Minibinder design against a Spirosoma GyrI-like protein

The target is a GyrI-like domain-containing protein from Spirosoma, and the sequence used here may be a single domain of it.

Target sequence: MTTDAQVQPLTLVPKTIPPFTALVSSLRTTLKRLHECEPVMQALYGEAARLNLIINGPSQWHYTGASGDDNQEFQLDVVLPIQQTGAPSEVCSYKELPGFSCVSHVYTGPWTDMPAVYDRVFAQFYRDGYTEGNIVREIHTVVDMNDPAKCVTEVQVGIIR

Starting binder, 63 residues: SAFSSLKSFIKKYGTEEDEEEFYEILRRQYGEDFSDEDSSKISQYVINFLVIYFYYKIIIIRN

Here is the predicted structure of the unmutated complex.
């Protein structure tokens, strides 16, 4: 690999994320088909608005069973943290998400660079000797549609201890 | 500010109904007496939600 001199070291920060309540909508998709999440996200956000839910954390995507093979199917959960459950929804589910042991990297920049960000994160993950769990969480900390360079995204790679 | 930018976006590209919904969501998050003077109290999480919701609704769904 000829890129080591051009890649700044990443520091992966170990974290334990506490349980939280969320409104969730899910799909089976692939990395090539991630655009399929767009109507799922719209339905989720529309339902949260309709149900008058109190949002108390960053929206996030949870990848379960994803791999480097961009044709591999996996479950994508679109997750919106809320203070408490409301009335039932026909299109979304309320879930109590469990505690989550992970290592974390925070990226500032456009979402179009996320594939390269994941490559750097996983390269460092394996160099640090971690064993990957089944779940990756992508936390959308700051969303800026006018200036994509200001977006802040946290990648949380689940670990097995 | 992100609040001012989003408000301007909704006024320029949205409808009066979109603007009412924008304020209705904020009143439900922060109380029925919410006004523009309270904009500094809006969490980044609620800003992100509003940006994504209205951008998709106005630009993606209606075009």
């Amino acid at each position: 690999m000829t890129t080591d001199a051009q890649v700044q070291p990443l520091t992966l920060v170990p974290k334990t994320i506490p349980p939280f309540t969320a409104l969730v909508s899910s799909l089976r998709t692939t990395l090539k088909r991630l655009h399929e999440c767009e109507p799922v996200m719209q339905a989720l956000y529309g339902e949260a608005a309709r149900l008058n839910l109190i949002i108390n954390g960053p929206s996030q995507w949870h990848y379960t069973g994803a791999s480097g093979d961009d044709n591999q199917e996996f479950q994508l959960d679109v997750v919106l943290p809320i203070q408490q459950t409301g009335a039932p929804s026909e299109v979304c589910s309320y879930k109590e998400l469990p505690g989550f042991s992970c290592v974390s990297h925070v990226y500032t920049g456009p979402w179009t660079d996320m594939p390269a960000v994941y490559d750097r994160v996983f390269a460092q993950f394996y160099r640090d000797g971690y064993t990957e769990g089944n779940i990756v969480r992508e936390i959308h900390t700051v969303v800026d549609m006018n200036d994509p360079a200001k977006c802040v995204t946290e990648v949380q790679v689940g670990i097995i201890r | 500010s992100a609040f001012s930018s989003l408000k301007s976006f909704i006024k320029k590209y949205g409808t009066e109904e979109d603007e009412e919904e924008f304020y209705e969501i904020l009143r439900r998050q922060y109380g029925e007496d919410f006004s523009d003077e309270d904009s500094s109290k809006i969490s980044q999480y609620v800003i992100n939600f509003l940006v994504i919701y209205f951008y998709y609704k106005i630009i993606i769904i209606r075009n």

The target site comprises a helical face from Glu38 to Ala49, a loop from Asn52 to Pro58, nearby Leu80, and a strand and loop from His140 to Asn146. The binder lays its fourth helix across this surface, while its second helix meets target Ala49 and the loop that follows. All structures, and all gains, losses and ties in binding, are computed estimates rather than measurements. The starting binder is the first lead, and each mutant is made from and compared with the current lead.

1. Q44D + V46L makes predicted binding much weaker. In the lead, binder Gln44 rests on target Val142 and binder Val46 only grazes target Ile55. The mutant cannot be placed reliably on the target. A short, charged aspartate may be a poor neighbour for Val142, but the two substitutions are not tested separately.

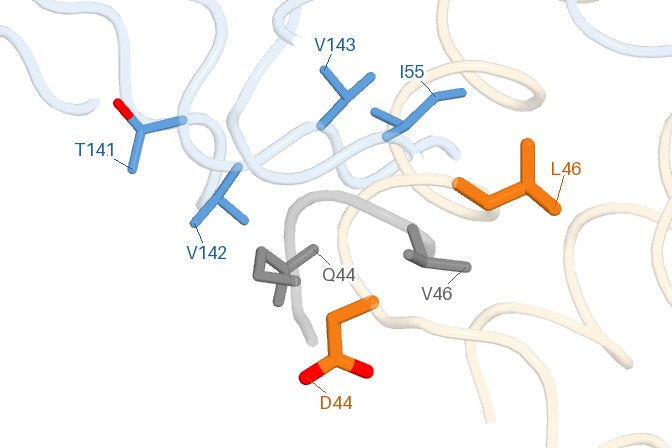
Q44D + V46L near target Ile55 and Val142, with old side chains gray, new ones orange and target residues blue. Only one of the repeated predictions is pictured each time, with dashes for its possible hydrogen bonds; a bond that most other predictions lack is treated as absent in the text.

2. With N48E + F49L, predicted binding is far weaker, and no dependable pose emerges. Binder Asn48 normally hydrogen-bonds to the backbone of target His140, Thr141 and Val143, and binder Phe49 sits against target Tyr45, Ala48, Ile55 and Leu80. Glutamate lacks the amide's hydrogen-bond donor and leucine fills less space than the ring, so either could be responsible.

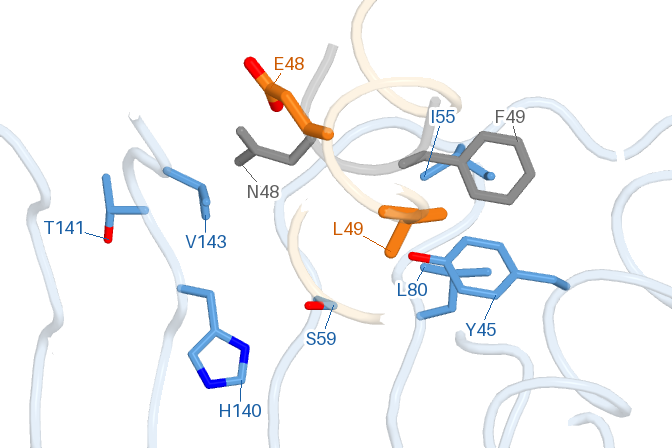
N48E + F49L with target Tyr45, Ile55, Leu80, His140, Thr141 and Val143.

3. Q29R + V46T + F49L + Y56I also gives much weaker predicted binding. In the lead, binder Gln29 hydrogen-bonds to the backbone of target Leu53 and Ile55, and binder Tyr56 lies against target Glu38. The mutant's position is too uncertain to assign new contacts. F49L recurs here, which suggests that the ring matters without proving it.

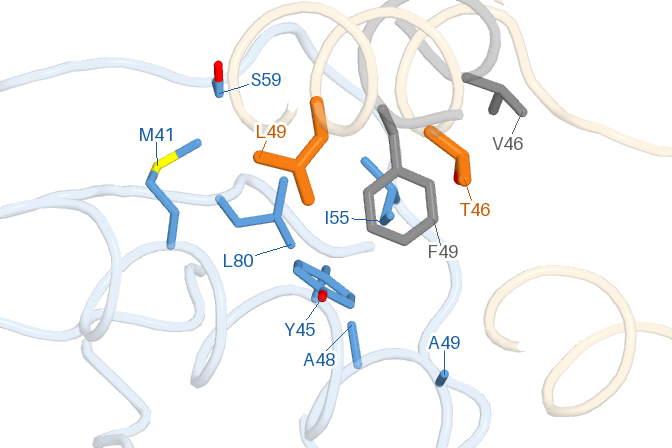
V46T + F49L with target Tyr45, Ala48, Ile55 and Leu80.

4. For R28E + V51Y + Y56A, predicted binding is sharply weaker and the binding mode is unresolved. The mutant reverses the charge of binder Arg28, which hydrogen-bonds to target Asn52. It also puts a bulky ring where binder Val51 touches target Met145 and removes the ring beside target Glu38. Any of these could contribute.

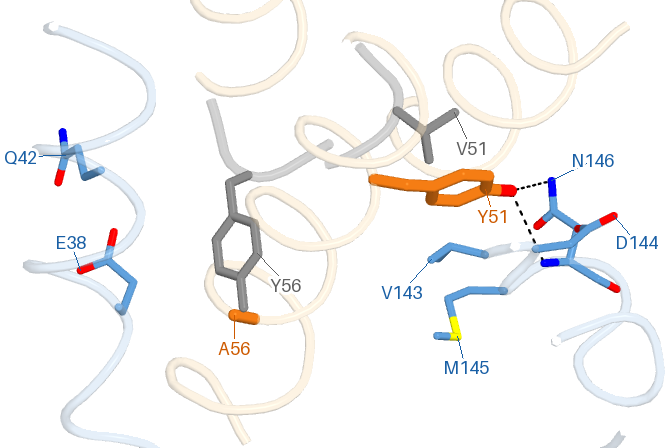
V51Y + Y56A with target Glu38, Gln42, Val143 and Met145.

5. Predicted binding is weaker for V46E + V51Q. Binder Gln51 trades valine's packing on target Met145 for hydrogen bonds to the backbone of Val143 and Met145, while binder Glu46 still only brushes target Ile55. Elsewhere, binder Gln29 loses its bond to target Ile55 and binder Gln44 leaves target Val142. The new bonds apparently do not offset these losses or the added charge.

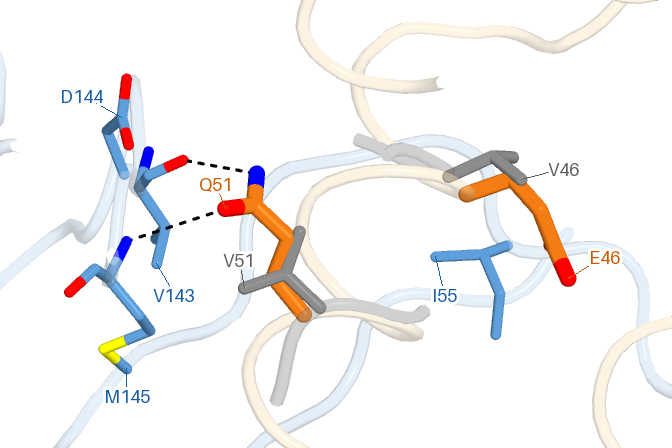
V46E + V51Q with target Ile55, Val143, Asp144 and Met145.

6. V51Y + Y56R leaves predicted binding much weaker. Binder Tyr51 extends beyond valine's contact with target Met145, covering Val143 and Asp144 too and hydrogen-bonding to Asn146. Binder Arg56 turns tyrosine's packing on target Glu38 into a salt bridge and reaches Met41. These attractive contacts do not explain the result, though both mutants carrying V51Y fare badly.

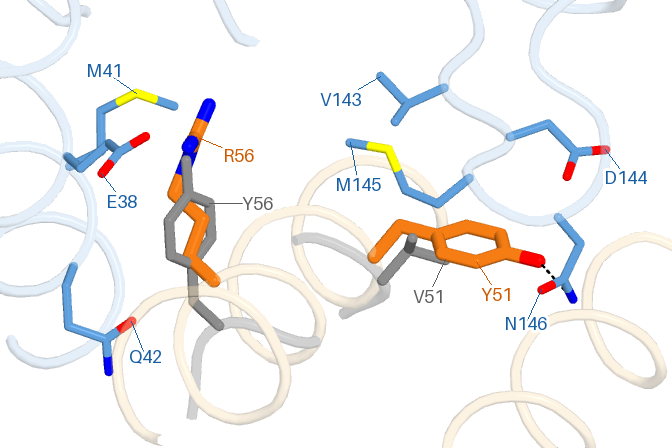
V51Y + Y56R with target Glu38, Met41 and Val143 to Asn146.

7. R28H + I52F + I61L gives stronger predicted binding and becomes the current lead. Binder His28 preserves arginine's hydrogen bond to target Asn52, and binder Leu61 stays against target Gln42. The clearest change is at binder position 52: isoleucine touches target Tyr45 and Val143, whereas phenylalanine meets Met41, Tyr45 and Trp111. The larger ring may fill this hydrophobic patch better, though its effect is not isolated.

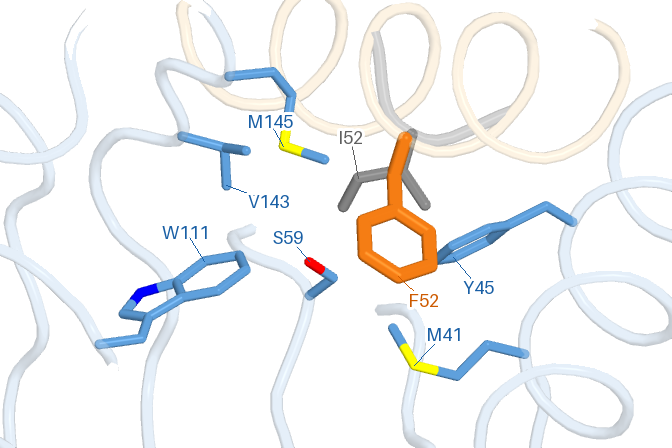
I52F with target Met41, Tyr45, Trp111 and Val143.

8. Under Q29R + Y55I, predicted binding becomes far weaker, with no trustworthy pose. In the lead, binder Tyr55 lies on target Met145 and hydrogen-bonds to Asn146, a bond that isoleucine's side chain cannot make. Arginine is longer than glutamine and cannot accept hydrogen bonds through its side chain, so it may fit the backbone of target Leu53 and Ile55 poorly.

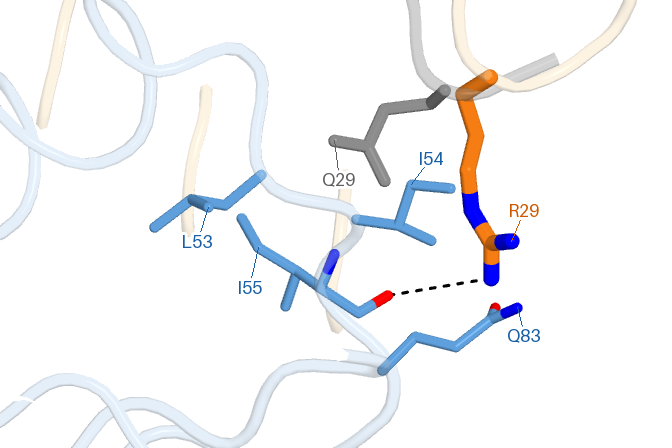
Q29R with target Leu53, Ile54, Ile55 and Gln83.

9. Q29L + Y45E + N48T + K57N is much weaker in predicted binding, and its placement is uncertain. It removes the amides of binder Gln29 and Asn48, both of which bond to target backbone. It also puts a charge where binder Tyr45 covers target Asn56, Gly57 and Pro58. Binder Lys57 has only a marginal contact with target Gln42, making the other substitutions likelier causes.

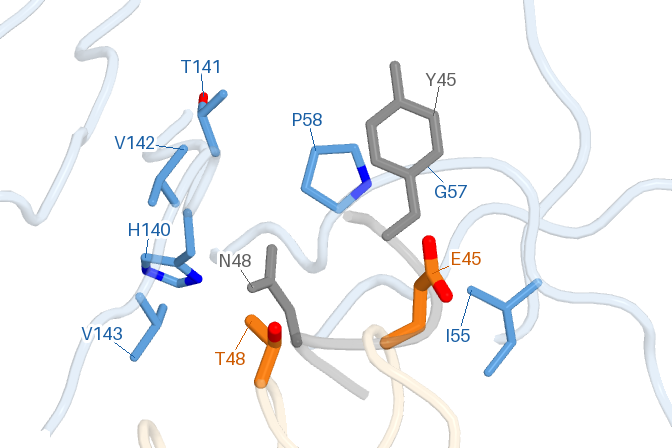
Y45E + N48T with target Gly57, Pro58 and His140 to Val143.

10. With Q44R + F52I, predicted binding is about the same, and the lead stays. Binder Arg44 rests on target Val142 as glutamine does, plausibly through its aliphatic stem. Binder Ile52 gives up target Met41 and Trp111 and returns to Tyr45 and Val143. Phenylalanine is therefore not indispensable, although arginine could be masking a cost of losing it.

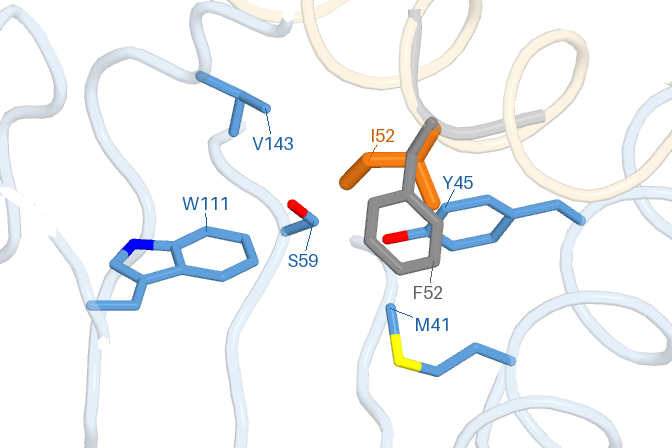
F52I with target Met41, Tyr45, Trp111 and Val143.

11. N48D + L61E makes predicted binding stronger, and both substitutions carry forward. Binder Asp48 keeps the backbone bond to target Val143 but loses those to His140 and Thr141, and binder Glu61 has no lasting contact where leucine touched target Gln42. Binder Gln29 and Tyr45 now press on target Ile55, binder Phe52 exchanges target Trp111 for Gln42, and binder Ile25 and Val51 loosen their contacts. This mixed picture does not clearly account for the gain.

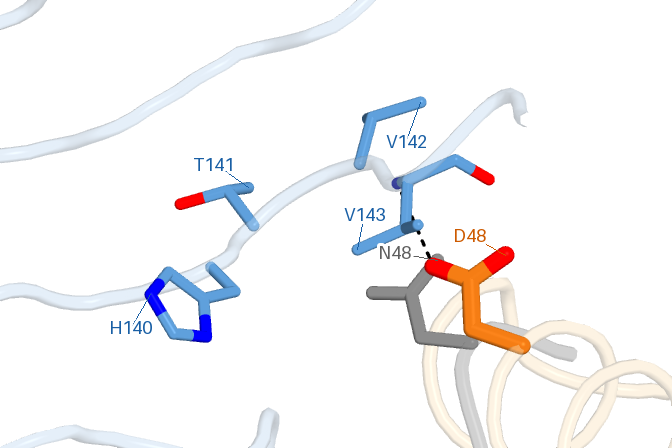
N48D with target His140, Thr141, Val142 and Val143.

12. Predicted binding turns weaker with I25L + Q29N + Y45W. Binder Leu25 meets target Ala49 more fully than isoleucine, binder Trp45 covers the same target loop as tyrosine, and binder His28 adds contacts with target Asn52 and Ile54. Binder Asn29, however, loses glutamine's bonds to the backbone of target Leu53 and Ile55. Being one methylene shorter, it probably cannot reach.

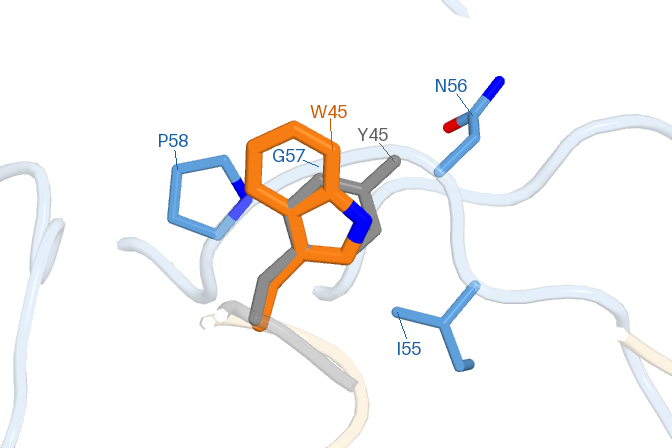
Y45W with target Ile55, Asn56, Gly57 and Pro58.

13. D48N + Y53M results in weaker predicted binding. Binder Asn48 regains the backbone bonds to target His140 and Thr141. Binder Met53 keeps tyrosine's contact with target Ala49 but leaves Gly46, and binder Gln29 and Tyr45 pack less on target Ile55. Glycine offers an open patch of helix that may suit a flat ring better than a flexible chain.

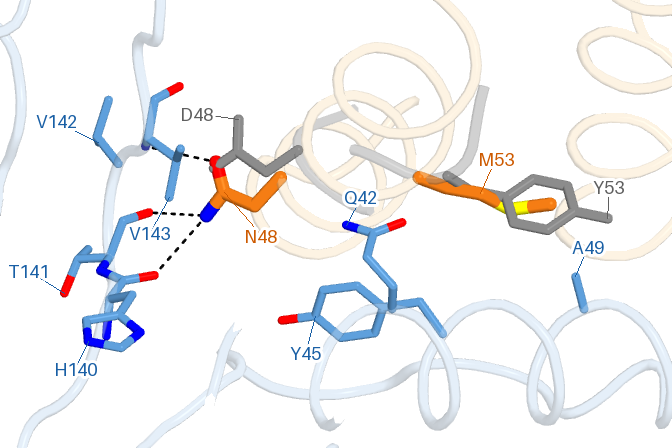
D48N + Y53M with target Tyr45, Ala49 and His140 to Val143.

14. For V46W + Y53L, predicted binding is far weaker and no pose can be relied on. Leucine replaces the binder ring that covers target Gly46 and Ala49. Tryptophan adds considerable bulk where binder Val46 hardly reaches target Ile55, and might disturb the binder's own packing. Their effects cannot be separated.

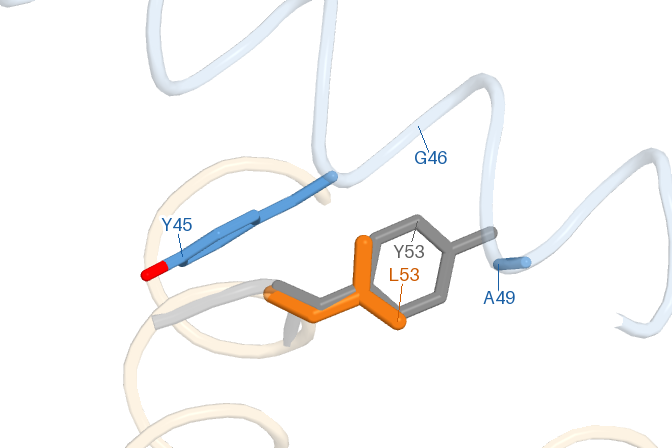
Y53L, laid onto the earlier design's pose, with target Tyr45, Gly46 and Ala49.

15. E19L + D48N + V51T leaves predicted binding essentially unchanged and is not kept. Binder Asn48 again recovers its bonds to target His140 and Thr141, and binder Thr51 sits on target Val143 and Met145, where valine only skims Met145. Binder position 19 makes no consistent contact before or after. Other contacts shift both ways, including binder Phe52 leaving target Gln42.

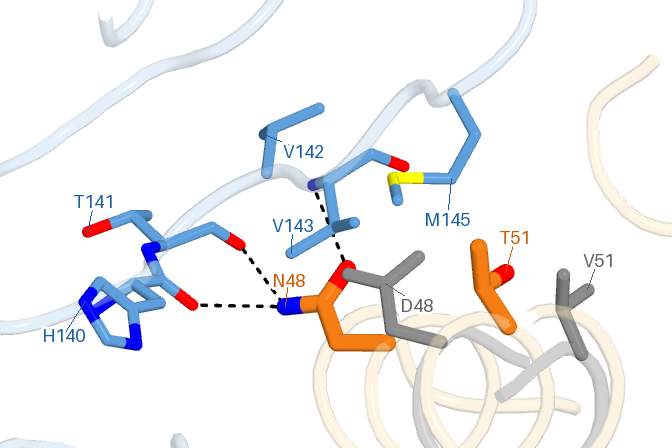
D48N + V51T with target His140 to Val143 and Met145.

16. With E17D + S35T + D48N + V51T, predicted binding is stronger, making this the current lead. Binder Asn48 and Thr51 gain the same contacts as in mutant 15. Binder Phe52 also reaches target Met145 and binder Tyr53 gains a backbone hydrogen bond to target Gln42, while binder Phe49 loses target Ala48 and Ala49. Binder positions 17, 19 and 35, which distinguish the two mutants, have no steady target contact, so their influence is presumably indirect.

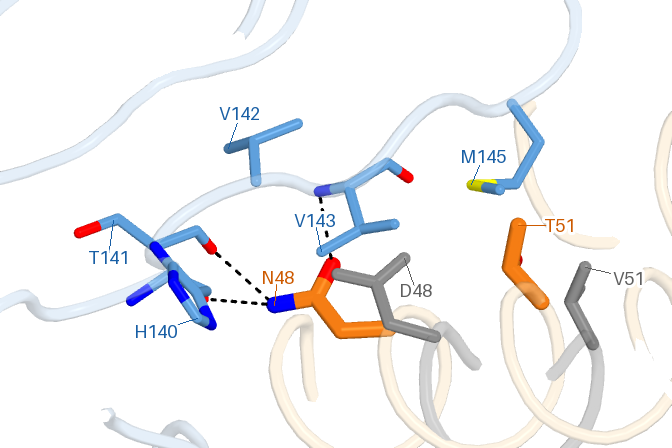
D48N + V51T with target His140, Thr141, Val142, Val143 and Met145.

17. Y45F + Y53I + Y56W makes predicted binding much weaker. Binder Phe45 retains tyrosine's contacts from target Ile55 to Pro58, and binder Trp56 retains those with target Glu38, Pro39 and Gln42. Binder Ile53 touches only target Tyr45, losing Gly46 and both the packing and the hydrogen bond with Gln42. That makes position 53 the leading suspect, consistent with the methionine and leucine mutants.

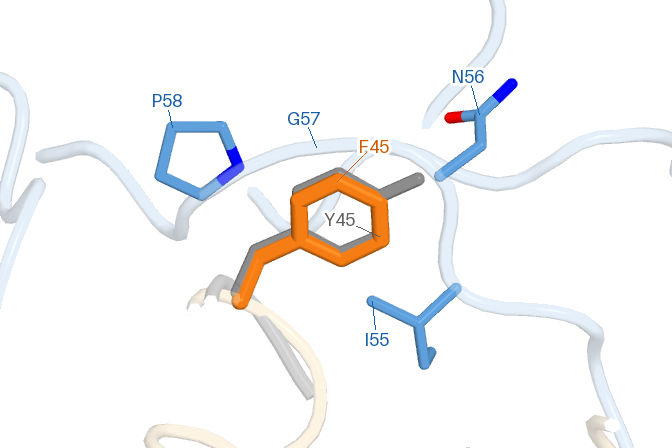
Y45F with target Ile55, Asn56, Gly57 and Pro58.

18. Predicted binding is far weaker with E37D + S40G + T51V. Binder Val51 keeps target Met145 but loses threonine's contact with Val143. Binder Phe52 and Tyr53 also lose packing and a hydrogen bond, respectively, with target Gln42. Binder positions 37 and 40 have no steady target contact either way, but glycine may destabilize the third helix, so T51V cannot be singled out.

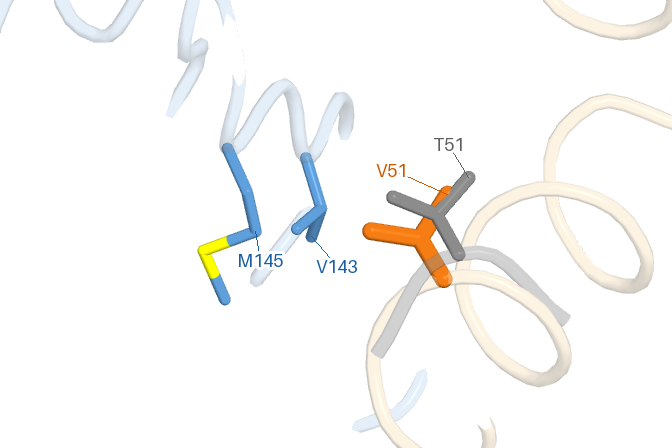
T51V with target Val143 and Met145.

The best design overall is mutant 16, whose predicted binding is much stronger than the starting binder's and whose interface is modelled with confidence. It differs from the start by E17D + R28H + S35T + V51T + I52F + I61E.

Final sequence: SAFSSLKSFIKKYGTEDDEEEFYEILRHQYGEDFTDEDSSKISQYVINFLTFYFYYKIIIERN

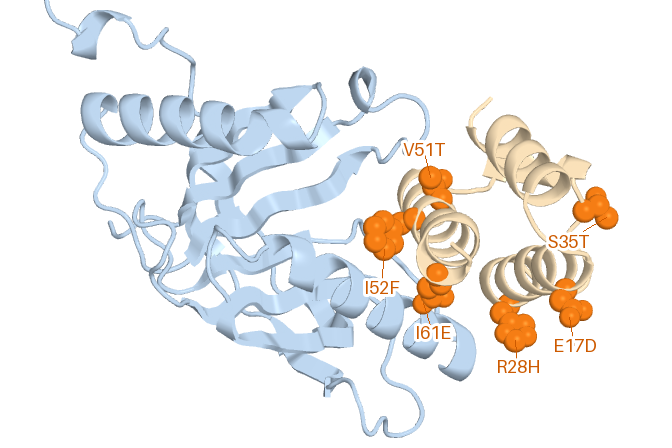
The whole final complex, with the target pale blue, the binder pale orange and side chains that differ from the start as orange spheres.

The predictions favor a binder helix rich in aromatic residues, flanked by side chains that bond to exposed target backbone. Since every mutant combines substitutions, individual preferences remain inferences. The favored rings are binder Phe49 against target Tyr45, Ile55 and Leu80, binder Tyr53 over target Gln42 and Gly46, and binder Tyr45 along the target loop from Ile55 to Pro58. Binder Tyr55 covers target Met145, and binder Tyr56 covers target Glu38 and Pro39. Binder position 52 takes a hydrophobic side chain against target Tyr45, with phenylalanine in the best design and isoleucine tolerated.

For backbone bonding, the predictions favor binder Gln29 at target Leu53 and Ile55, and a short asparagine or aspartate at binder position 48 beside target Val143. A compact residue such as threonine suits binder position 51, and histidine or arginine at binder position 28 can bond to target Asn52.

The changes to avoid, judging by predicted binding, are removing the rings at binder positions 49, 53 and 56, replacing Gln29 or Val46, putting tyrosine at position 51, and possibly introducing glycine into a helix. Extra hydrogen bonds or a salt bridge do not by themselves ensure stronger predicted binding.